Side-chain changes in a minibinder against the chaperone NapD

The binder covered a surface of the Oceanospirillales chaperone NapD formed mostly by beta strands, where valines, glycines and a threonine lay alongside a tyrosine, a lysine and histidines. All structures and binding outcomes described here were computed, not measured.

Target sequence: MIREHKTMEAADKPLPQELSVTGLVVMATPGMVDTVKPQLEMIPGVEVHGASPEGKMVVTIEELPGQKIMVDTITQISLVDGVLSTALVYSHTEDWSDA

Starting binder, 94 residues long: NNDPNRPSPFHTFFMDYPASERERRIIVDFLEGNFPGVEVIFEGGDVILIVRSDSPREVLRVLESLLRLARRRGWRELAEGVEDLIFLFRTRNQ

In the starting model, the binder's first strand paired with the target through backbone hydrogen bonds to Val89, Ser91 and Thr93. Its third helix lay across the target's strands, touching residues that included Gly23, Lys56, Val58, Thr60 and Tyr90. Each round altered the baseline, meaning the best design up to that point, and was compared with it.

1. Carrying Glu43Ile and Leu88Lys, the binder was predicted to bind far more weakly than the baseline. Binder Leu88, in the third helix, had rested against target Gly23, Val58, Thr60 and Tyr90, whereas Glu43, in the binder's second strand, had no lasting contact. The variant could not be placed reliably on the target. Burying a charge in a largely nonpolar patch was the likely cause, although the two changes were not separated. Both were dropped.

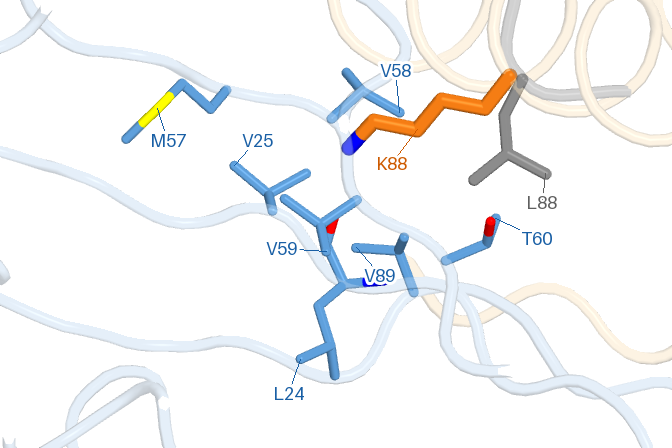
Leu88Lys laid onto the baseline's pose, with the old side chain gray, the new one orange and target residues, including Val58, Thr60 and Val89, blue. Dashes in these pictures mark polar contacts in a single prediction; the description keeps to bonds found in a majority of the models.

2. With Glu43Leu, the modelled complex stayed about as strong as before. The binder shifted on the target, but neither glutamate nor leucine made a stable contact, which suggested that the charge here mattered little. The baseline kept Glu43.

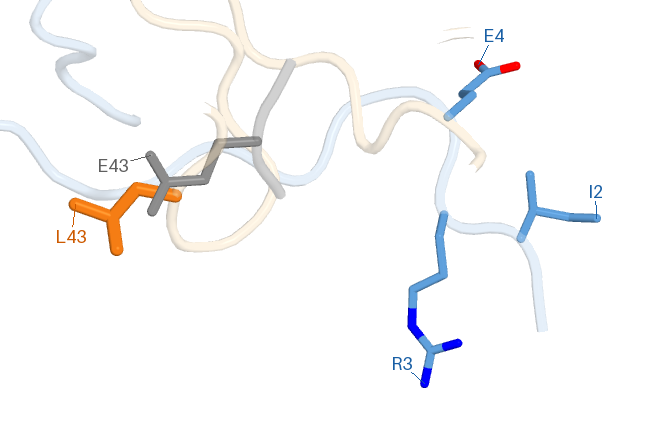
Glu43Leu, shown with target Ile2, Arg3 and Glu4.

3. The model's output for Asp3Asn was essentially unaltered binding. This position lay in a loop near the binder's amino terminus. Although the pose moved, neither the acid nor its neutral amide engaged the target consistently, and the change was not kept.

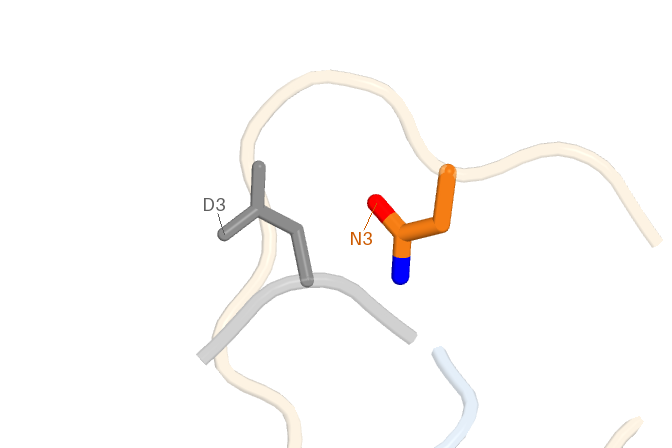
Asp3Asn, with the old binder laid onto the new pose and no target residue near enough to draw.

4. Carrying Asp84Tyr, the binder was impaired in predicted binding. Asp84, in the third helix, had lain against target Lys56 and formed a salt bridge with it. Tyrosine removed the negative charge and added bulk, either of which could explain why no dependable pose emerged. Aspartate stayed.

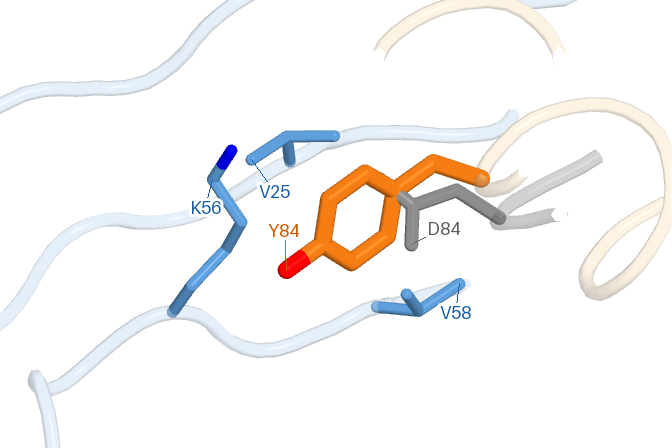
Asp84Tyr beside target Val25, Lys56 and Val58.

5. Owing to Phe13Arg and Ile41Met together, the computed complex weakened, and its arrangement became uncertain. Binder Phe13, in the first strand, had leaned on target Tyr90, while Ile41, in the second, had no regular partner on the target. Trading an aromatic ring for a flexible, charged chain plausibly spoiled the packing against Tyr90, but an effect of the methionine could not be excluded. Neither was retained.

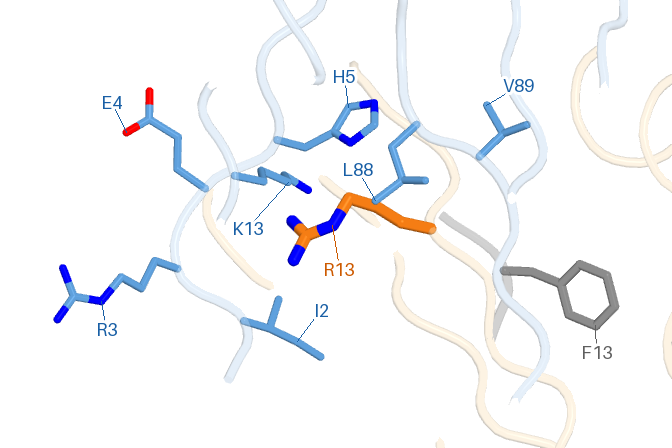
Phe13Arg laid onto the baseline's pose, with target residues including Lys13, Leu88 and Val89.

6. For Glu43Asn, the model returned about the same binding as the baseline. Asparagine, like glutamate, made no persistent contact. The binder shifted and gained hydrogen bonds to target His92 from its Phe10 backbone and from His11, showing that extra bonds in a model need not bring a net benefit. The baseline stood.

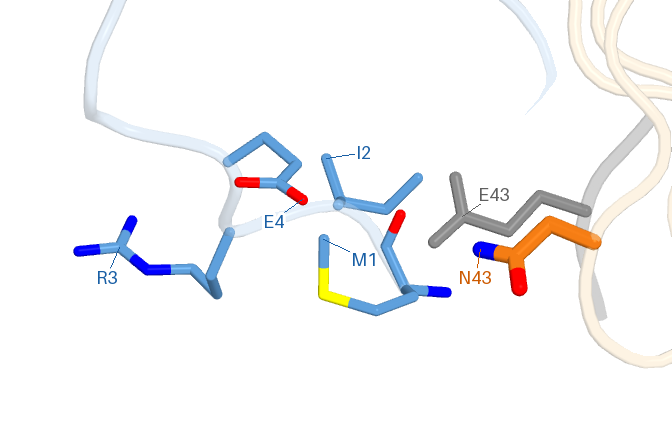
Glu43Asn, shown with target Met1, Ile2, Arg3 and Glu4.

7. Carrying His11Met, the binder was expected to bind less well than the baseline. His11, in the first strand, had hydrogen-bonded to target Tyr90 and nestled against both Tyr90 and His92. Methionine offered neither a flat ring nor comparable hydrogen bonding, a likely reason that the variant found no convincing pose. It was discarded.

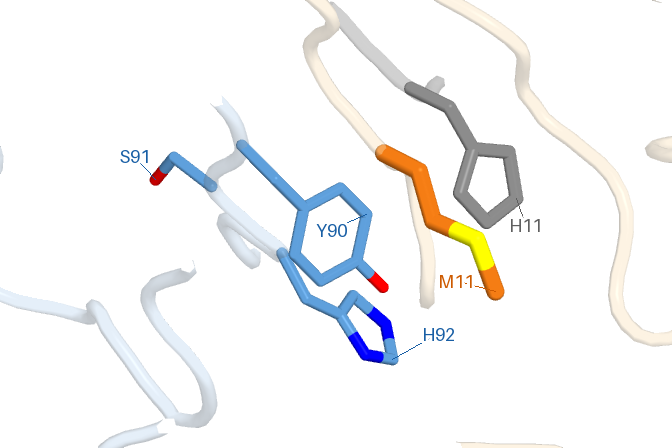
His11Met beside target Tyr90, Ser91 and His92.

8. With Phe13His, the predicted complex held about as well as before. The pose shifted, yet histidine lay against target Tyr90 as phenylalanine had. A smaller, more polar aromatic ring thus seemed sufficient for this contact, but it offered no advantage, and the binder kept Phe13.

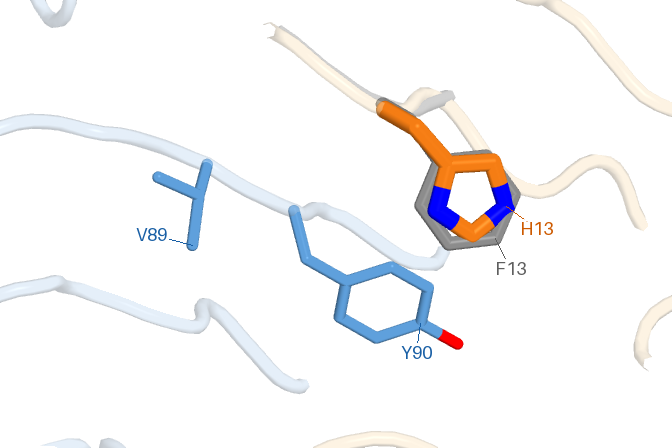
Phe13His beside target Val89 and Tyr90.

9. The model's output for Asp16Met with Asp46Ser was impaired binding. Neither aspartate, in the binder's first and third strands respectively, had held a steady contact with the target, and the variant's placement was uncertain. The contacts therefore did not explain the loss. Both changes were set aside.

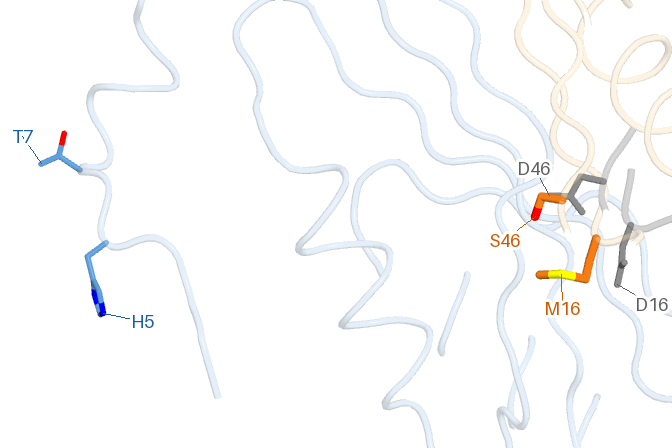
Asp46Ser and Asp16Met, shown with target His5 and Thr7.

10. Carrying Phe13Trp, the binder fell far below the baseline in computed binding. No reliable pose remained to show whether the new ring could reach target Tyr90 as the old one had. Since histidine had been tolerated here, tryptophan's larger double ring was probably too bulky for the space. The change was rejected.

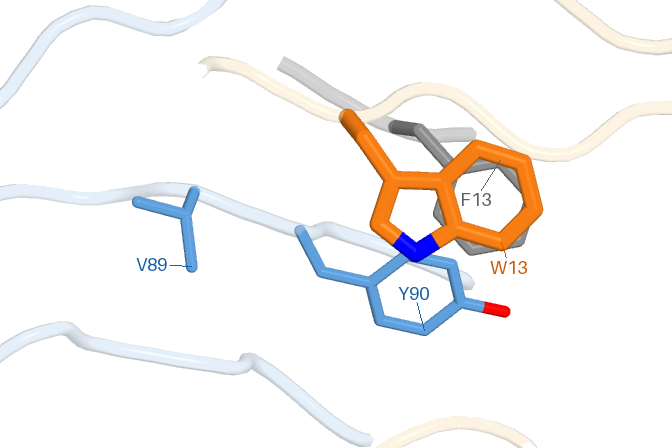
Phe13Trp beside target Val89 and Tyr90.

11. Owing to Leu88Ala, the modelled complex weakened and no longer had a well-defined arrangement. Alanine's methyl group presumably could not span target Gly23, Val58, Thr60 and Tyr90 as leucine had. This position appeared to need volume as well as nonpolar character, and leucine remained.

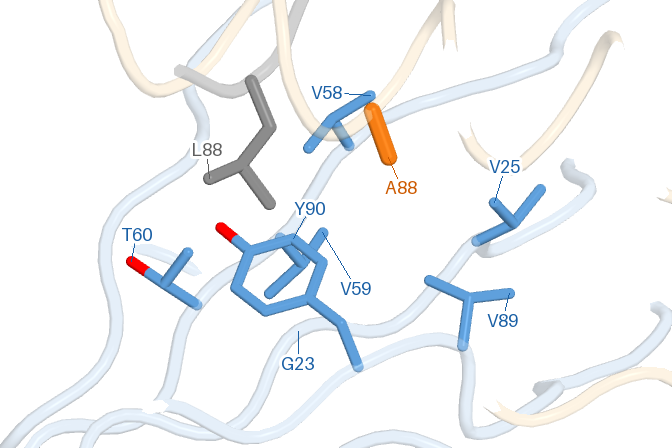
Leu88Ala among target residues including Gly23, Val58, Thr60 and Tyr90.

12. For His11Leu, the model reported poorer binding and no trustworthy pose. Leucine could not reproduce histidine's hydrogen bond to target Tyr90 or present a ring to Tyr90 and His92. Together with the methionine result, this suggested that hydrophobic bulk alone was a poor substitute. The binder retained His11.

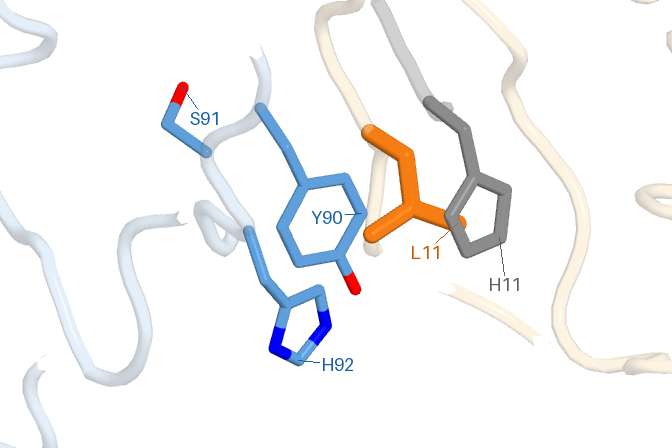
His11Leu beside target Tyr90, Ser91 and His92.

13. Carrying Phe13Trp and Leu88Val, the binder was predicted to bind worse than the baseline, and it could not be positioned with confidence. Tryptophan may again have crowded target Tyr90, while the shorter valine may have reached less of the patch around target Val58 and Thr60. The loss was milder than with tryptophan alone, which the contacts did not explain. Neither change went forward.

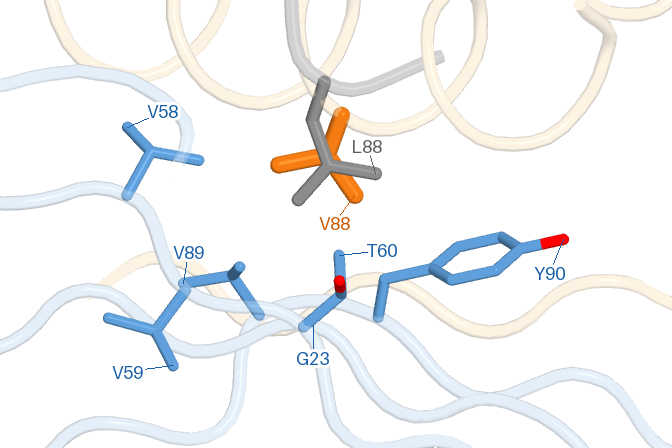
Leu88Val among target residues including Gly23, Val58, Thr60 and Tyr90.

14. Owing to Asp46Gln and Phe89Trp together, the predicted complex strengthened greatly. Binder position 46 had no stable contact before or after, whereas Trp89, in the third helix, lay against target Tyr90 as phenylalanine had. The pose shifted, binder His11 gained a hydrogen bond to target His92, and binder Phe14 now also touched Tyr90. A broader ring against the tyrosine was a plausible explanation, but neither change was tested alone. Both entered the new baseline.

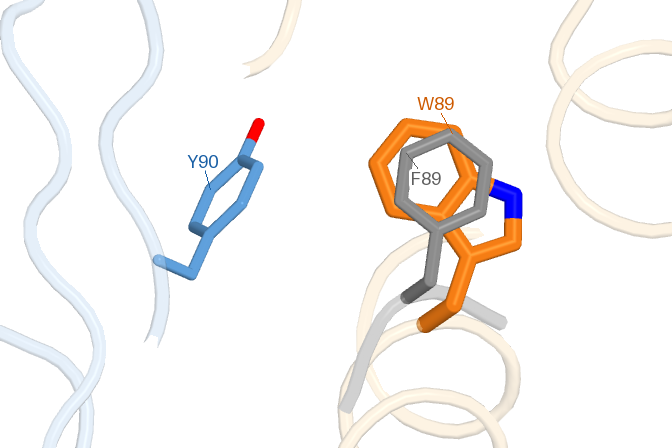
Phe89Trp beside target Tyr90.

15. The model's output for Phe10Glu was improved binding. In the baseline, this first-strand phenylalanine had only grazed target Ser91 and His92, whereas glutamate made a backbone hydrogen bond to His92. A similar bond had appeared without benefit in round 6, so the gain may also have reflected a polar side chain suiting a lightly packed position. Glu10 joined the baseline.

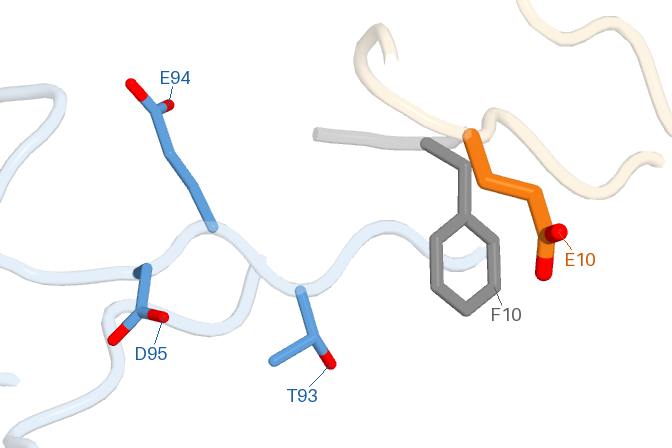
Phe10Glu, shown with target Thr93, Glu94 and Asp95.

16. Carrying Leu88Gln, the binder was severely impaired in modelled binding and lacked a credible pose. Leucine had been in contact with target Val58, Thr60 and Tyr90. Glutamine was of roughly similar size, so the likelier problem was burying its polar amide without suitable hydrogen-bond partners. The change was dropped.

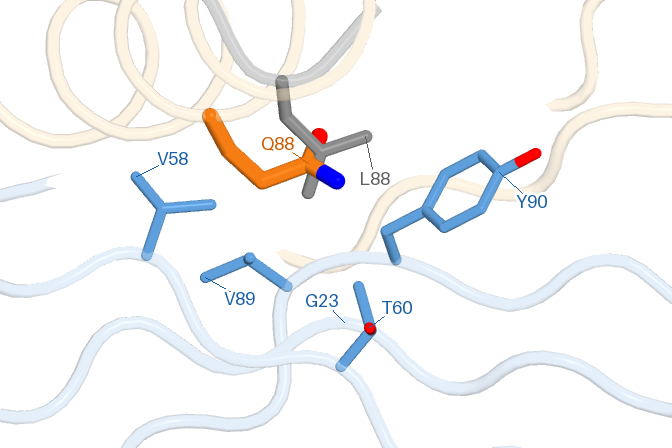
Leu88Gln among target Gly23, Val58, Thr60, Val89 and Tyr90.

17. Owing to Leu88Phe, the computed complex became much stronger. Phenylalanine kept leucine's contacts with target Val58, Thr60 and Tyr90 and also reached Gly23 and Val89. Because glycine has no side chain, it probably left a hollow that the larger ring filled well. Binder Thr12 and Phe14 gained packing against target Ser91, and binder Phe87 against target Ala51. The improvement came despite binder His11 losing its hydrogen bond and packing with target His92, and binder Asp84 losing touch with target Val25. Phe88 was carried forward.

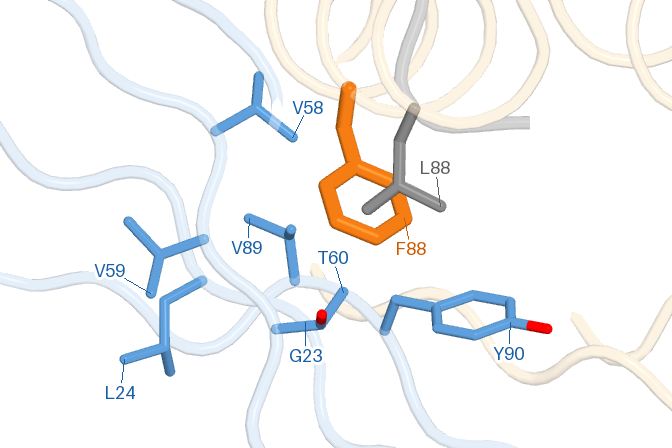
Leu88Phe among target residues including Gly23, Val58, Thr60, Val89 and Tyr90.

18. For Arg6Ser with Phe87Tyr, the model indicated essentially unaltered binding. In the binder's loop, serine gave up the contact that Arg6 had made with target Asp98. In the third helix, Tyr87 hydrogen-bonded to the target backbone at Ser52 and Lys56 and still packed against Lys56 and Val58, though no longer against Ala51 and Ser52. Gains and losses may have cancelled, or both changes may have mattered little. Neither was adopted.

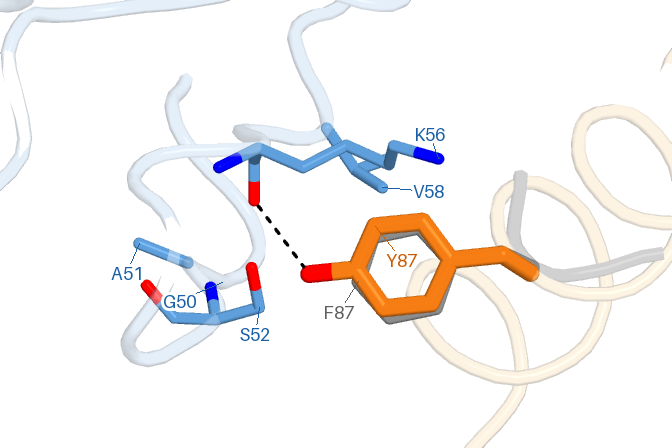
Phe87Tyr among target Gly50, Ala51, Ser52, Lys56 and Val58.

The best design overall was that of round 17, which carried Phe10Glu, Asp46Gln, Leu88Phe and Phe89Trp. Its interface was modelled with confidence, and its predicted binding was far better than that of the starting binder.

Final sequence: NNDPNRPSPEHTFFMDYPASERERRIIVDFLEGNFPGVEVIFEGGQVILIVRSDSPREVLRVLESLLRLARRRGWRELAEGVEDLIFFWRTRNQ

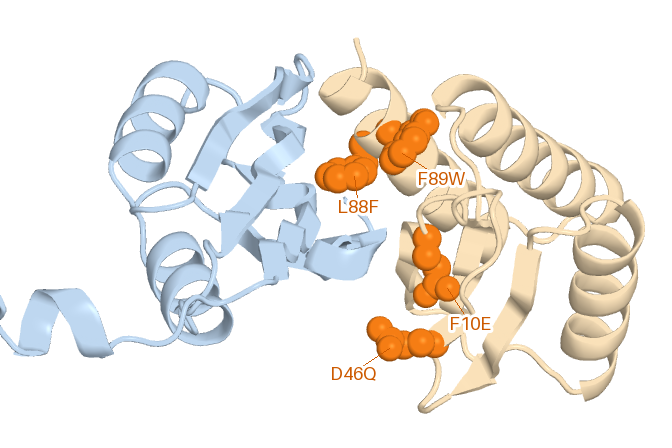
The whole final complex, with the target pale blue, the binder pale orange and the side chains that differ from the start as orange spheres.

The predictions favored a binder that paired a strand with the target and covered the neighboring nonpolar patch with a helix. In the helix, binder position 88 called for a large hydrophobic side chain over target Gly23, Val58, Thr60, Val89 and Tyr90. Phenylalanine surpassed leucine, while alanine and glutamine fell short, as did the paired changes that included lysine or valine. Tryptophan at binder position 89, against target Tyr90, was favored in combination with binder Gln46. Aspartate at position 84 supplied a salt bridge to target Lys56, and an aromatic ring at position 87 covered target Lys56 and Val58.

In the strand, binder Thr12 and Phe14 made the backbone pairing with target Ser91 and Val89. The models preferred glutamate to phenylalanine at binder position 10, a hydrogen-bonding histidine at 11, and a modest ring, phenylalanine or histidine, at 13. Single changes at binder positions 3 and 43 made little difference. The predictions argued against small or polar side chains at 88, purely hydrophobic chains at 11, tryptophan at 13, and exchanging the acid at 84 for tyrosine.